Side-chain changes in a minibinder against Cas2

The target is the CRISPR-associated protein Cas2 from Zooshikella.

Target sequence: MAIYYIAYELHDGELDDYCSMDEVLQKLGAKKIMPFMWFIQLPGSQVKIFEMIKKYLPDPEHDKLLVIKPREVCKTKTLSFIPGTKALAVETPVT

Starting binder sequence: SKEARATLEFIIKMLARVEAMMRREKAGGERERLYRHLKHILMNAGMALGFSPEYIELLLREEERQ

Predicted structure:
Amino acid sequence: MAIYYIAYELHDGELDDYCSMDEVLQKLGAKKIMPFMWFIQLPGSQVKIFEMIKKYLPDPEHDKLLVIKPREVCKTKTLSFIPGTKALAVETPVT
Amino acid sequence: SKEARATLEFIIKMLARVEAMMRREKAGGERERLYRHLKHILMNAGMALGFSPEYIELLLREEERQ
């Protein structure tokens, strides 16, 4: 199990495309922590997670996808492993 | 590389949005701590691509002026 932060931006994407990507991320168990950023815990490597999500992009040659695996030694800023706090629940749901 | 530069530009856009949202929060609050953490994560991602923190900050200031 590792923590990943995921952000994406679709090239010329329509609202329906963003809704579809958001639904995929939700079904994978990701939590939206910012209008443009998701938090997830999954087994696997950063590369495997990147390639798994890339398959759902409508235009993977031009869409932007960022998968960040934070360093485990950087523990001083522990909002770590968060989706559960009520502070995150007040973020607006749409970007 | 060209891919690293394009990725940095995306990181800079996200950094600017995090800072804008952070300015609207109370100091020391739960959401401010989240935004500071995400800023740290995004800065570290830019440095992992090979860019200095000073260069990343320069691009961030330029993005915010637009």

All structures here are predicted, and every binding outcome is computed from their interfaces rather than measured.

The first variant combines M21Y, R31K and A48G and comes out ahead in the prediction. In helix 1 of the binder, Met21 lies against target Met34 and Pro35; Tyr21 keeps both and also reaches Phe36. In helix 2, position 31 makes no lasting contact, while Gly48 grazes target Val90 and Glu91. An aromatic ring plausibly covers this nonpolar patch better, but the pose shifts and no change is isolated. All three are carried forward as the running best.

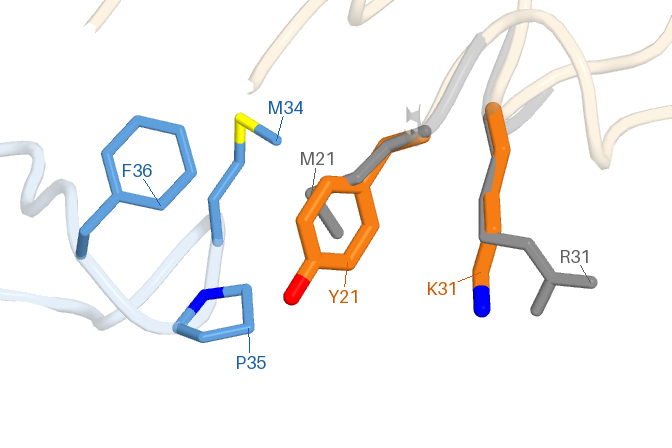
M21Y and R31K with target Met34, Pro35 and Phe36, the old binder overlaid on the new pose; old side chains are gray, new ones orange and target residues blue. Here and below, any dashes link polar atoms that lie close in one sampled model; the text follows the consensus of the predictions, so the two can differ.

With A6R, Y35L and A45G, predicted binding is much weaker. Binder Arg6 only brushes the target and Leu35 still meets target Met34, but Gly45 gives up the contact of Ala45 with target Ile68. The binder moves, and its His37 loses a hydrogen bond to target Tyr5. Glycine may both leave a gap and loosen helix 2, though its share is unknown.

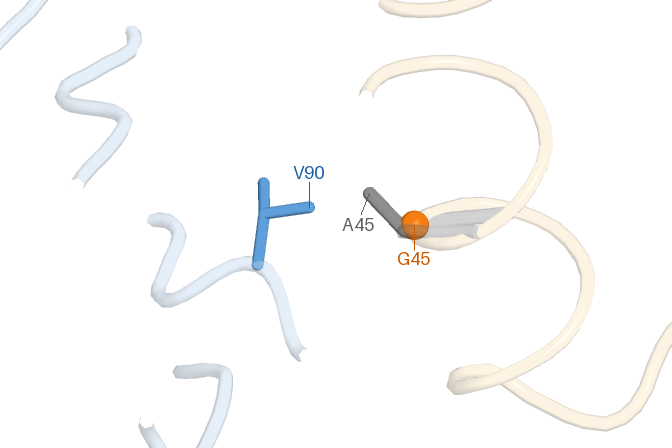
A45G with target Val90, the old binder overlaid on the new pose.

F10R is strongly disfavored by the calculation. Binder Phe10, in helix 1, rests against target Tyr8, Glu9, Lys64, Leu66 and Ile82, whereas Arg10 retains only Lys64. A flexible cation is probably a poor substitute for a ring here, especially beside a lysine.

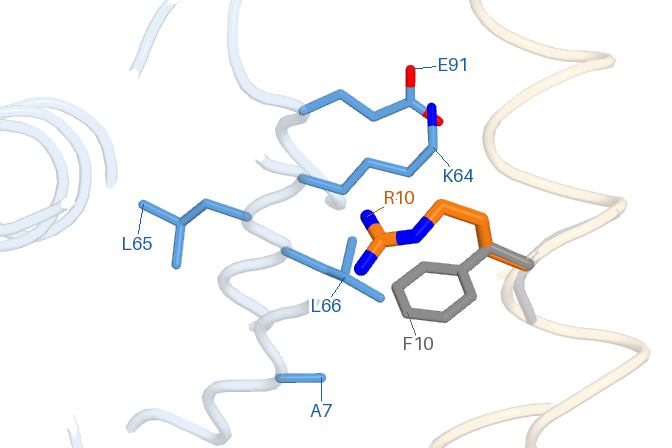
F10R with target Ala7, Lys64, Leu65, Leu66 and Glu91, the old binder overlaid on the new pose.

M14Y also lowers predicted affinity greatly. Like Met14, binder Tyr14 touches target Phe36, and it adds Ala7, but in helix 2 Leu42 and Ala45 part from target Met37 and Ile68. The rigid ring may prop the neighboring helix away from the surface.

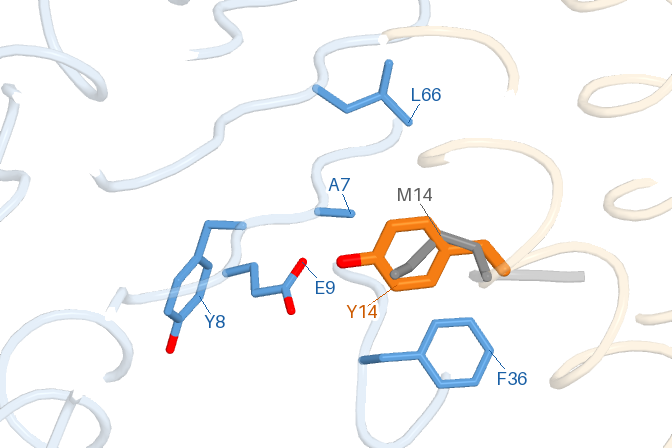
M14Y with target Ala7, Tyr8, Glu9, Phe36 and Leu66.

E63Y is predicted to be beneficial. Neither glutamate nor tyrosine at this helix 3 position touches the target consistently, so direct contacts do not explain the gain. Elsewhere, binder Lys13 no longer sits near the like charge of target Lys64, which may help. Tyr63 joins the running best.

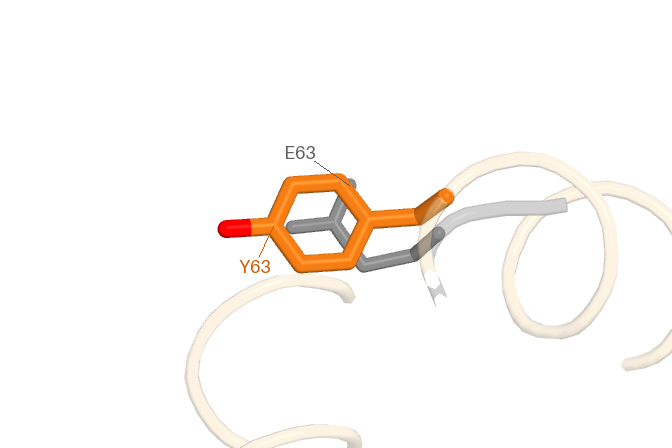
E63Y, with no target residue close enough to be drawn.

The variant with A6E, R17E and L38A comes out behind in the prediction. Binder Leu38, in helix 2, spans target Tyr5, Ile33, Met34 and Met37, but alanine reaches only Met34. Binder Glu17 still lies on target Phe36, Glu6 loses target Ile82, and the pose shifts. Reduced hydrophobic packing at position 38 is a likely contributor, though not tested alone.

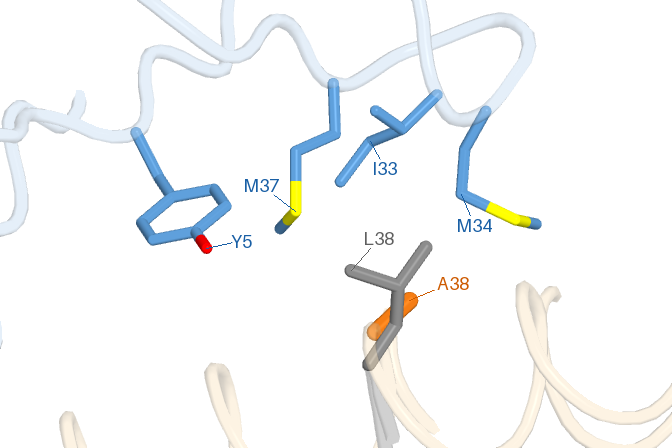
L38A with target Tyr5, Ile33, Met34 and Met37.

Predicted affinity is also lower for R17A, V18M and L34M together. Binder Ala17 keeps target Phe36, Met18 loses it, and the binder's new Met34 meets the target's Met34. In the shifted pose, binder Tyr21 also leaves Phe36, so poorer coverage of that ring may underlie the decline.

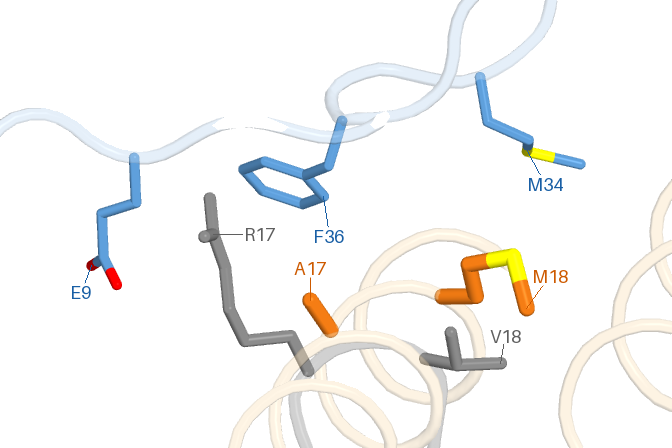
V18M and R17A with target Glu9, Met34 and Phe36.

A6E, K13N and I41P are together predicted to be highly deleterious. Binder Glu6 loses target Ile82, and Asn13 gives up the salt bridge from Lys13 to target Glu9. Binder Ile41 sits against target Tyr5, Ile68 and Pro70, while proline only skims the latter two, and the pose moves. Proline lacks a backbone amide hydrogen and may distort helix 2, but the effects cannot be separated.

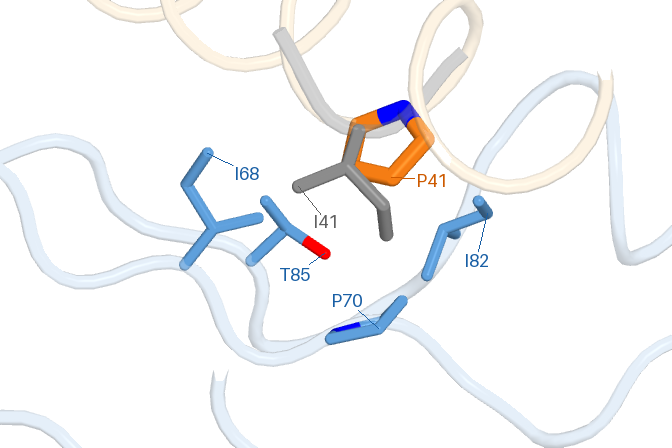
I41P with target Ile68, Pro70, Ile82 and Thr85, the old binder overlaid on the new pose.

E3D is predicted to be neutral. Near the start of helix 1, binder Glu3 contacts target Thr85, Lys86 and Leu88 and hydrogen-bonds to the Lys86 backbone. The shorter aspartate loses that bond and only brushes Thr85 and Leu88, suggesting that these contacts add little.

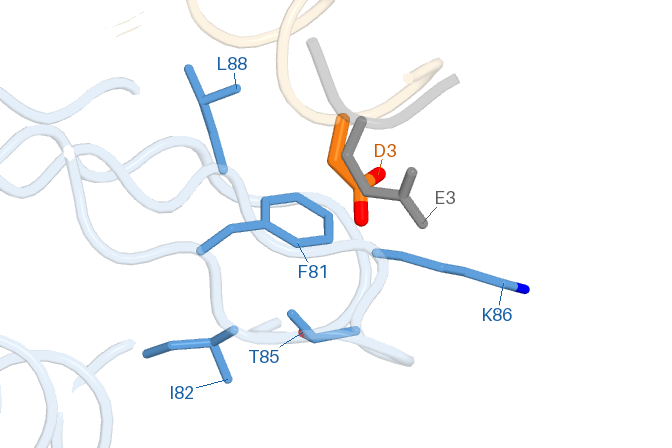
E3D with target Phe81, Ile82, Thr85, Lys86 and Leu88.

Reversing the charge with E3K leaves predicted binding about the same. Binder Lys3 trades the glutamate's contacts for a hydrogen bond to the backbone of target Ser80. The site appears to accept either charge, and the running best keeps Glu3.

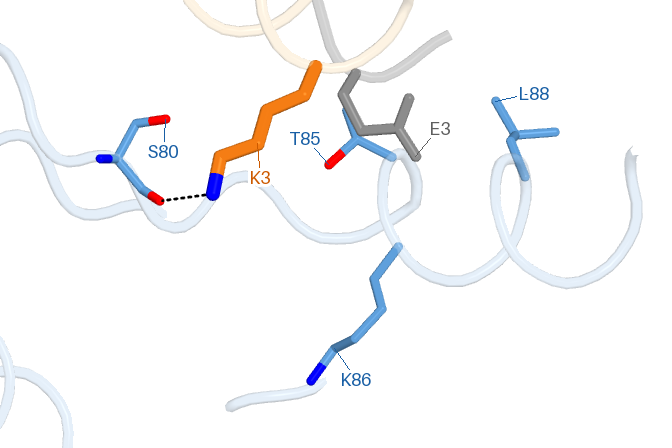
E3K with target Ser80, Thr85, Lys86 and Leu88.

F10R, now made in the design carrying Tyr63, comes out far behind in the prediction. Binder Phe10 here covers target Ala7, Tyr8, Glu9, Lys64, Leu66 and Ile82. With arginine, the complex cannot be modelled reliably, so its contacts are unknown, but the result again points to the ring as an anchor.

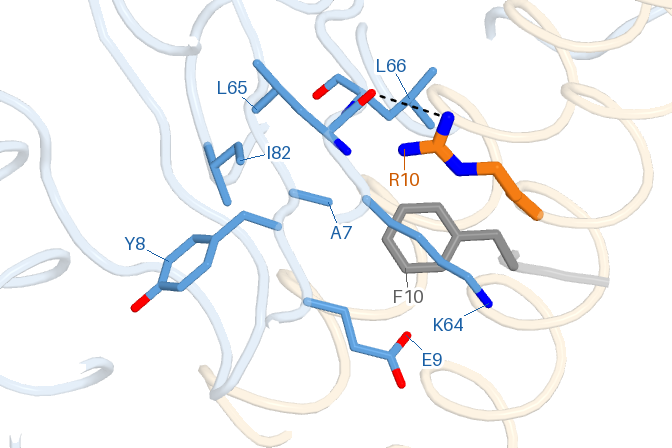
F10R with target Ala7, Tyr8, Glu9, Lys64, Leu65, Leu66 and Ile82.

The calculation heavily disfavors M14G, H37W and L49F in combination. Binder Trp37 preserves the hydrogen bond to target Tyr5 and adds Pro70, and Phe49 extends from target Val90 to Thr78 and Leu88. However, binder Gly14 scarcely reaches target Phe36, and Tyr21 loses it. Removing the methionine side chain may cost more than the larger rings supply.

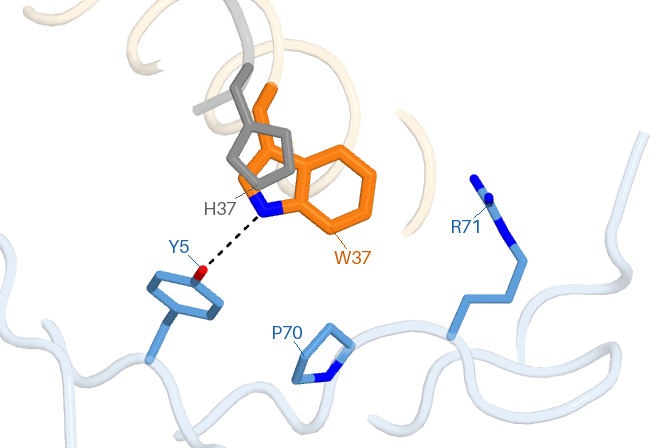
H37W with target Tyr5, Pro70 and Arg71.

For L49F alone, predicted binding is weaker. At this helix 2 position, phenylalanine exchanges the leucine's contact with target Val90 for Leu88, and binder Val18 loses target Met34. The ring seems to fit less well, although the smaller decline suggests that it does not explain the whole loss in the preceding variant.

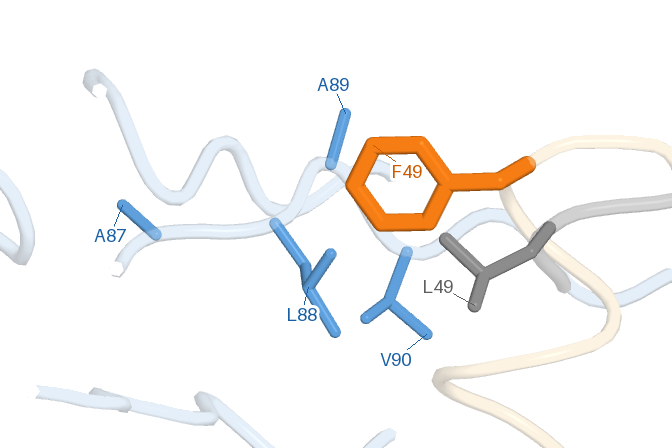
L49F with target Ala87, Leu88, Ala89 and Val90.

With A45E, predicted affinity is far lower. Binder Glu45 keeps target Ile68, adds Thr76 and hydrogen-bonds to Thr78, while binder Ile41 loses target Pro70. The new bond probably cannot repay the cost of crowding a carboxylate against a hydrophobic strand residue.

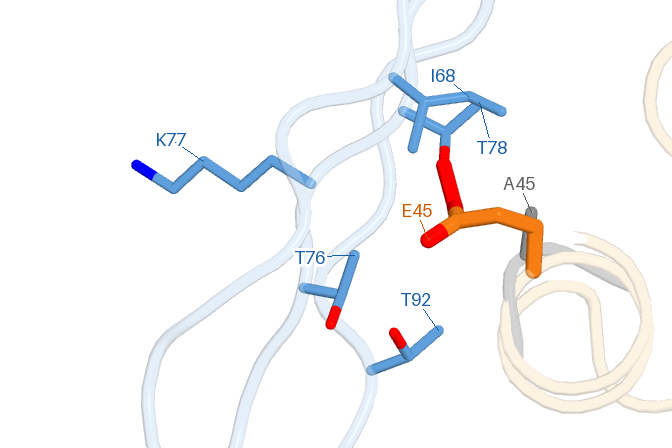
A45E with target Ile68, Thr76, Lys77, Thr78 and Thr92.

L42W is predicted to be strongly deleterious. Binder Leu42 touches target Met37, and tryptophan additionally reaches Ala7, Leu66 and Ile68. Yet the pose shifts, separating binder His37 from target Tyr5 and binder Leu49 from target Val90. The indole suits the nonpolar surroundings but is probably too large.

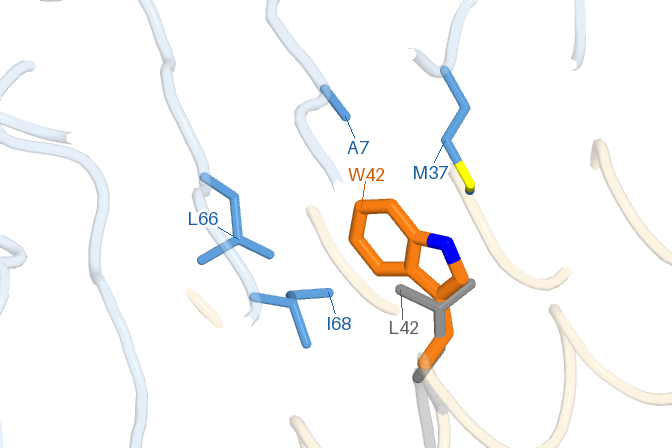
L42W with target Ala7, Met37, Leu66 and Ile68.

T7I, M14V and Y35V together come out behind in the prediction. Binder Thr7 hydrogen-bonds to target Ser80 and touches Leu88; isoleucine, lacking the hydroxyl, keeps neither. The shorter Val14 and Val35 only graze their respective target partners, Phe36 and Met34. As the pose moves, binder Leu38 and Leu42 both leave target Met37. Any of the three changes could contribute.

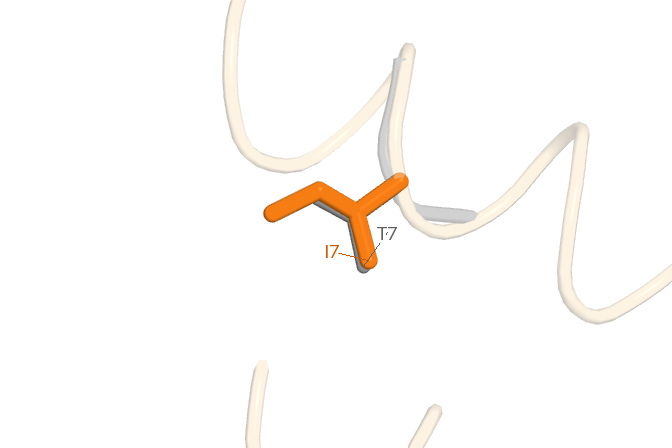
T7I, with the old binder overlaid on the new pose and no target residue close enough to be drawn.

A45H makes predicted binding much weaker. Binder His45 meets target Leu66 and Thr78 instead of Ile68, and binder Leu42 loses target Met37. Taken with the glutamate and glycine variants, this suggests a snug site suited to a methyl group.

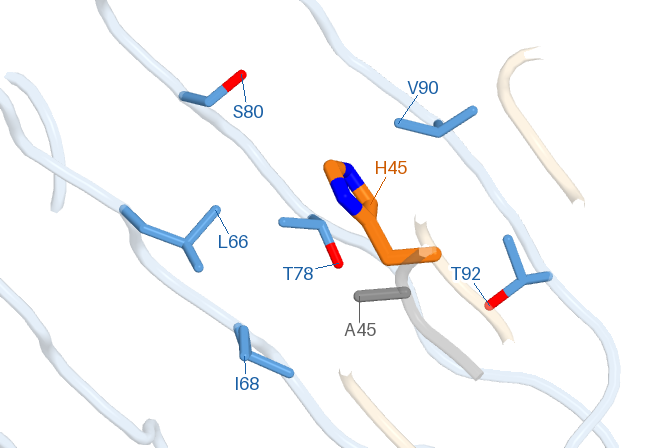
A45H with target Leu66, Ile68, Thr78, Ser80, Val90 and Thr92.

The combination of K2S, E3Q and N44Q is about neutral in the prediction, despite a shifted pose. Binder Ser2 loses the lysine's faint contacts with target Gly84 and Thr85, and Gln3 gives up the hydrogen bond to target Lys86. Position 44 only brushes the target with either side chain. These positions appear peripheral, and the changes are not kept.

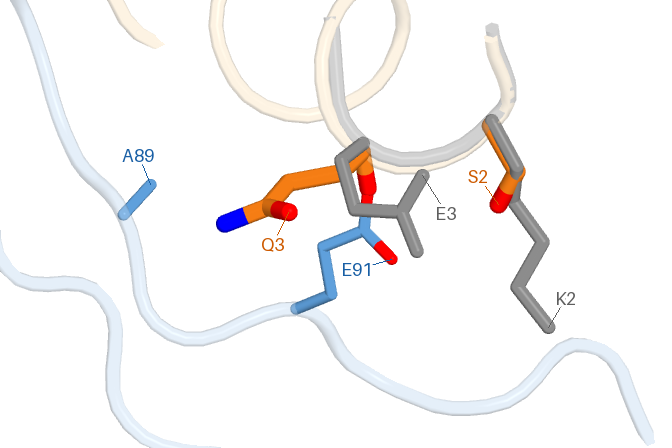
E3Q and K2S with target Ala89 and Glu91, the old binder overlaid on the new pose.

The best design overall carries M21Y, R31K, A48G and E63Y. Its interface is modelled with confidence, and its predicted binding is much stronger than that of the starting design.

Final binder sequence: SKEARATLEFIIKMLARVEAYMRREKAGGEKERLYRHLKHILMNAGMGLGFSPEYIELLLREYERQ

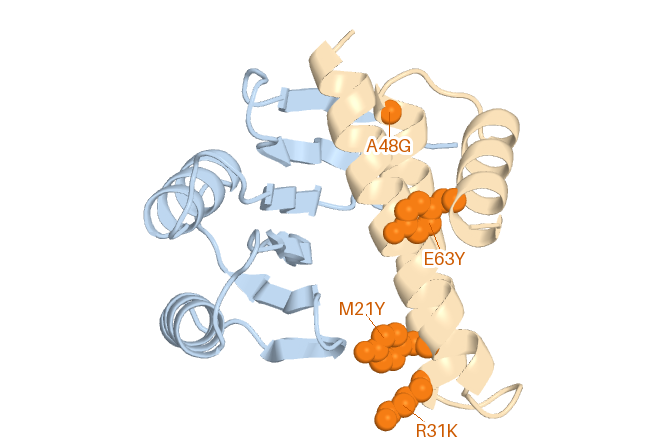
The final complex, with the target pale blue, the binder pale orange and side chains that differ from the start as orange spheres.

For this target, the predictions favor two helices presenting closely fitted, mostly nonpolar side chains. The clearest preferences, from single changes, are binder Phe10 against target Leu66 and its neighbors, flexible Met14 on target Phe36, Leu42 on target Met37, small Ala45 on target Ile68 and Leu49 on target Val90.

Combined changes give less direct support for binder Val18 and Tyr21 on the target patch from Met34 to Phe36, and for branched hydrophobic Leu38 and Ile41 around target Tyr5. Binder Thr7, Lys13 and His37 supply polar links to target Ser80, Glu9 and Tyr5, respectively, though none is tested alone. Tyr63 is favored without touching the target, and position 3 tolerates varied polar residues.

The predictions argue against arginine at position 10, extra bulk at 14, 42, 45 or 49, and probably glycine or proline at the contact positions 14, 41 and 45. A side chain that gains contacts is often disfavored when its neighbors lose theirs.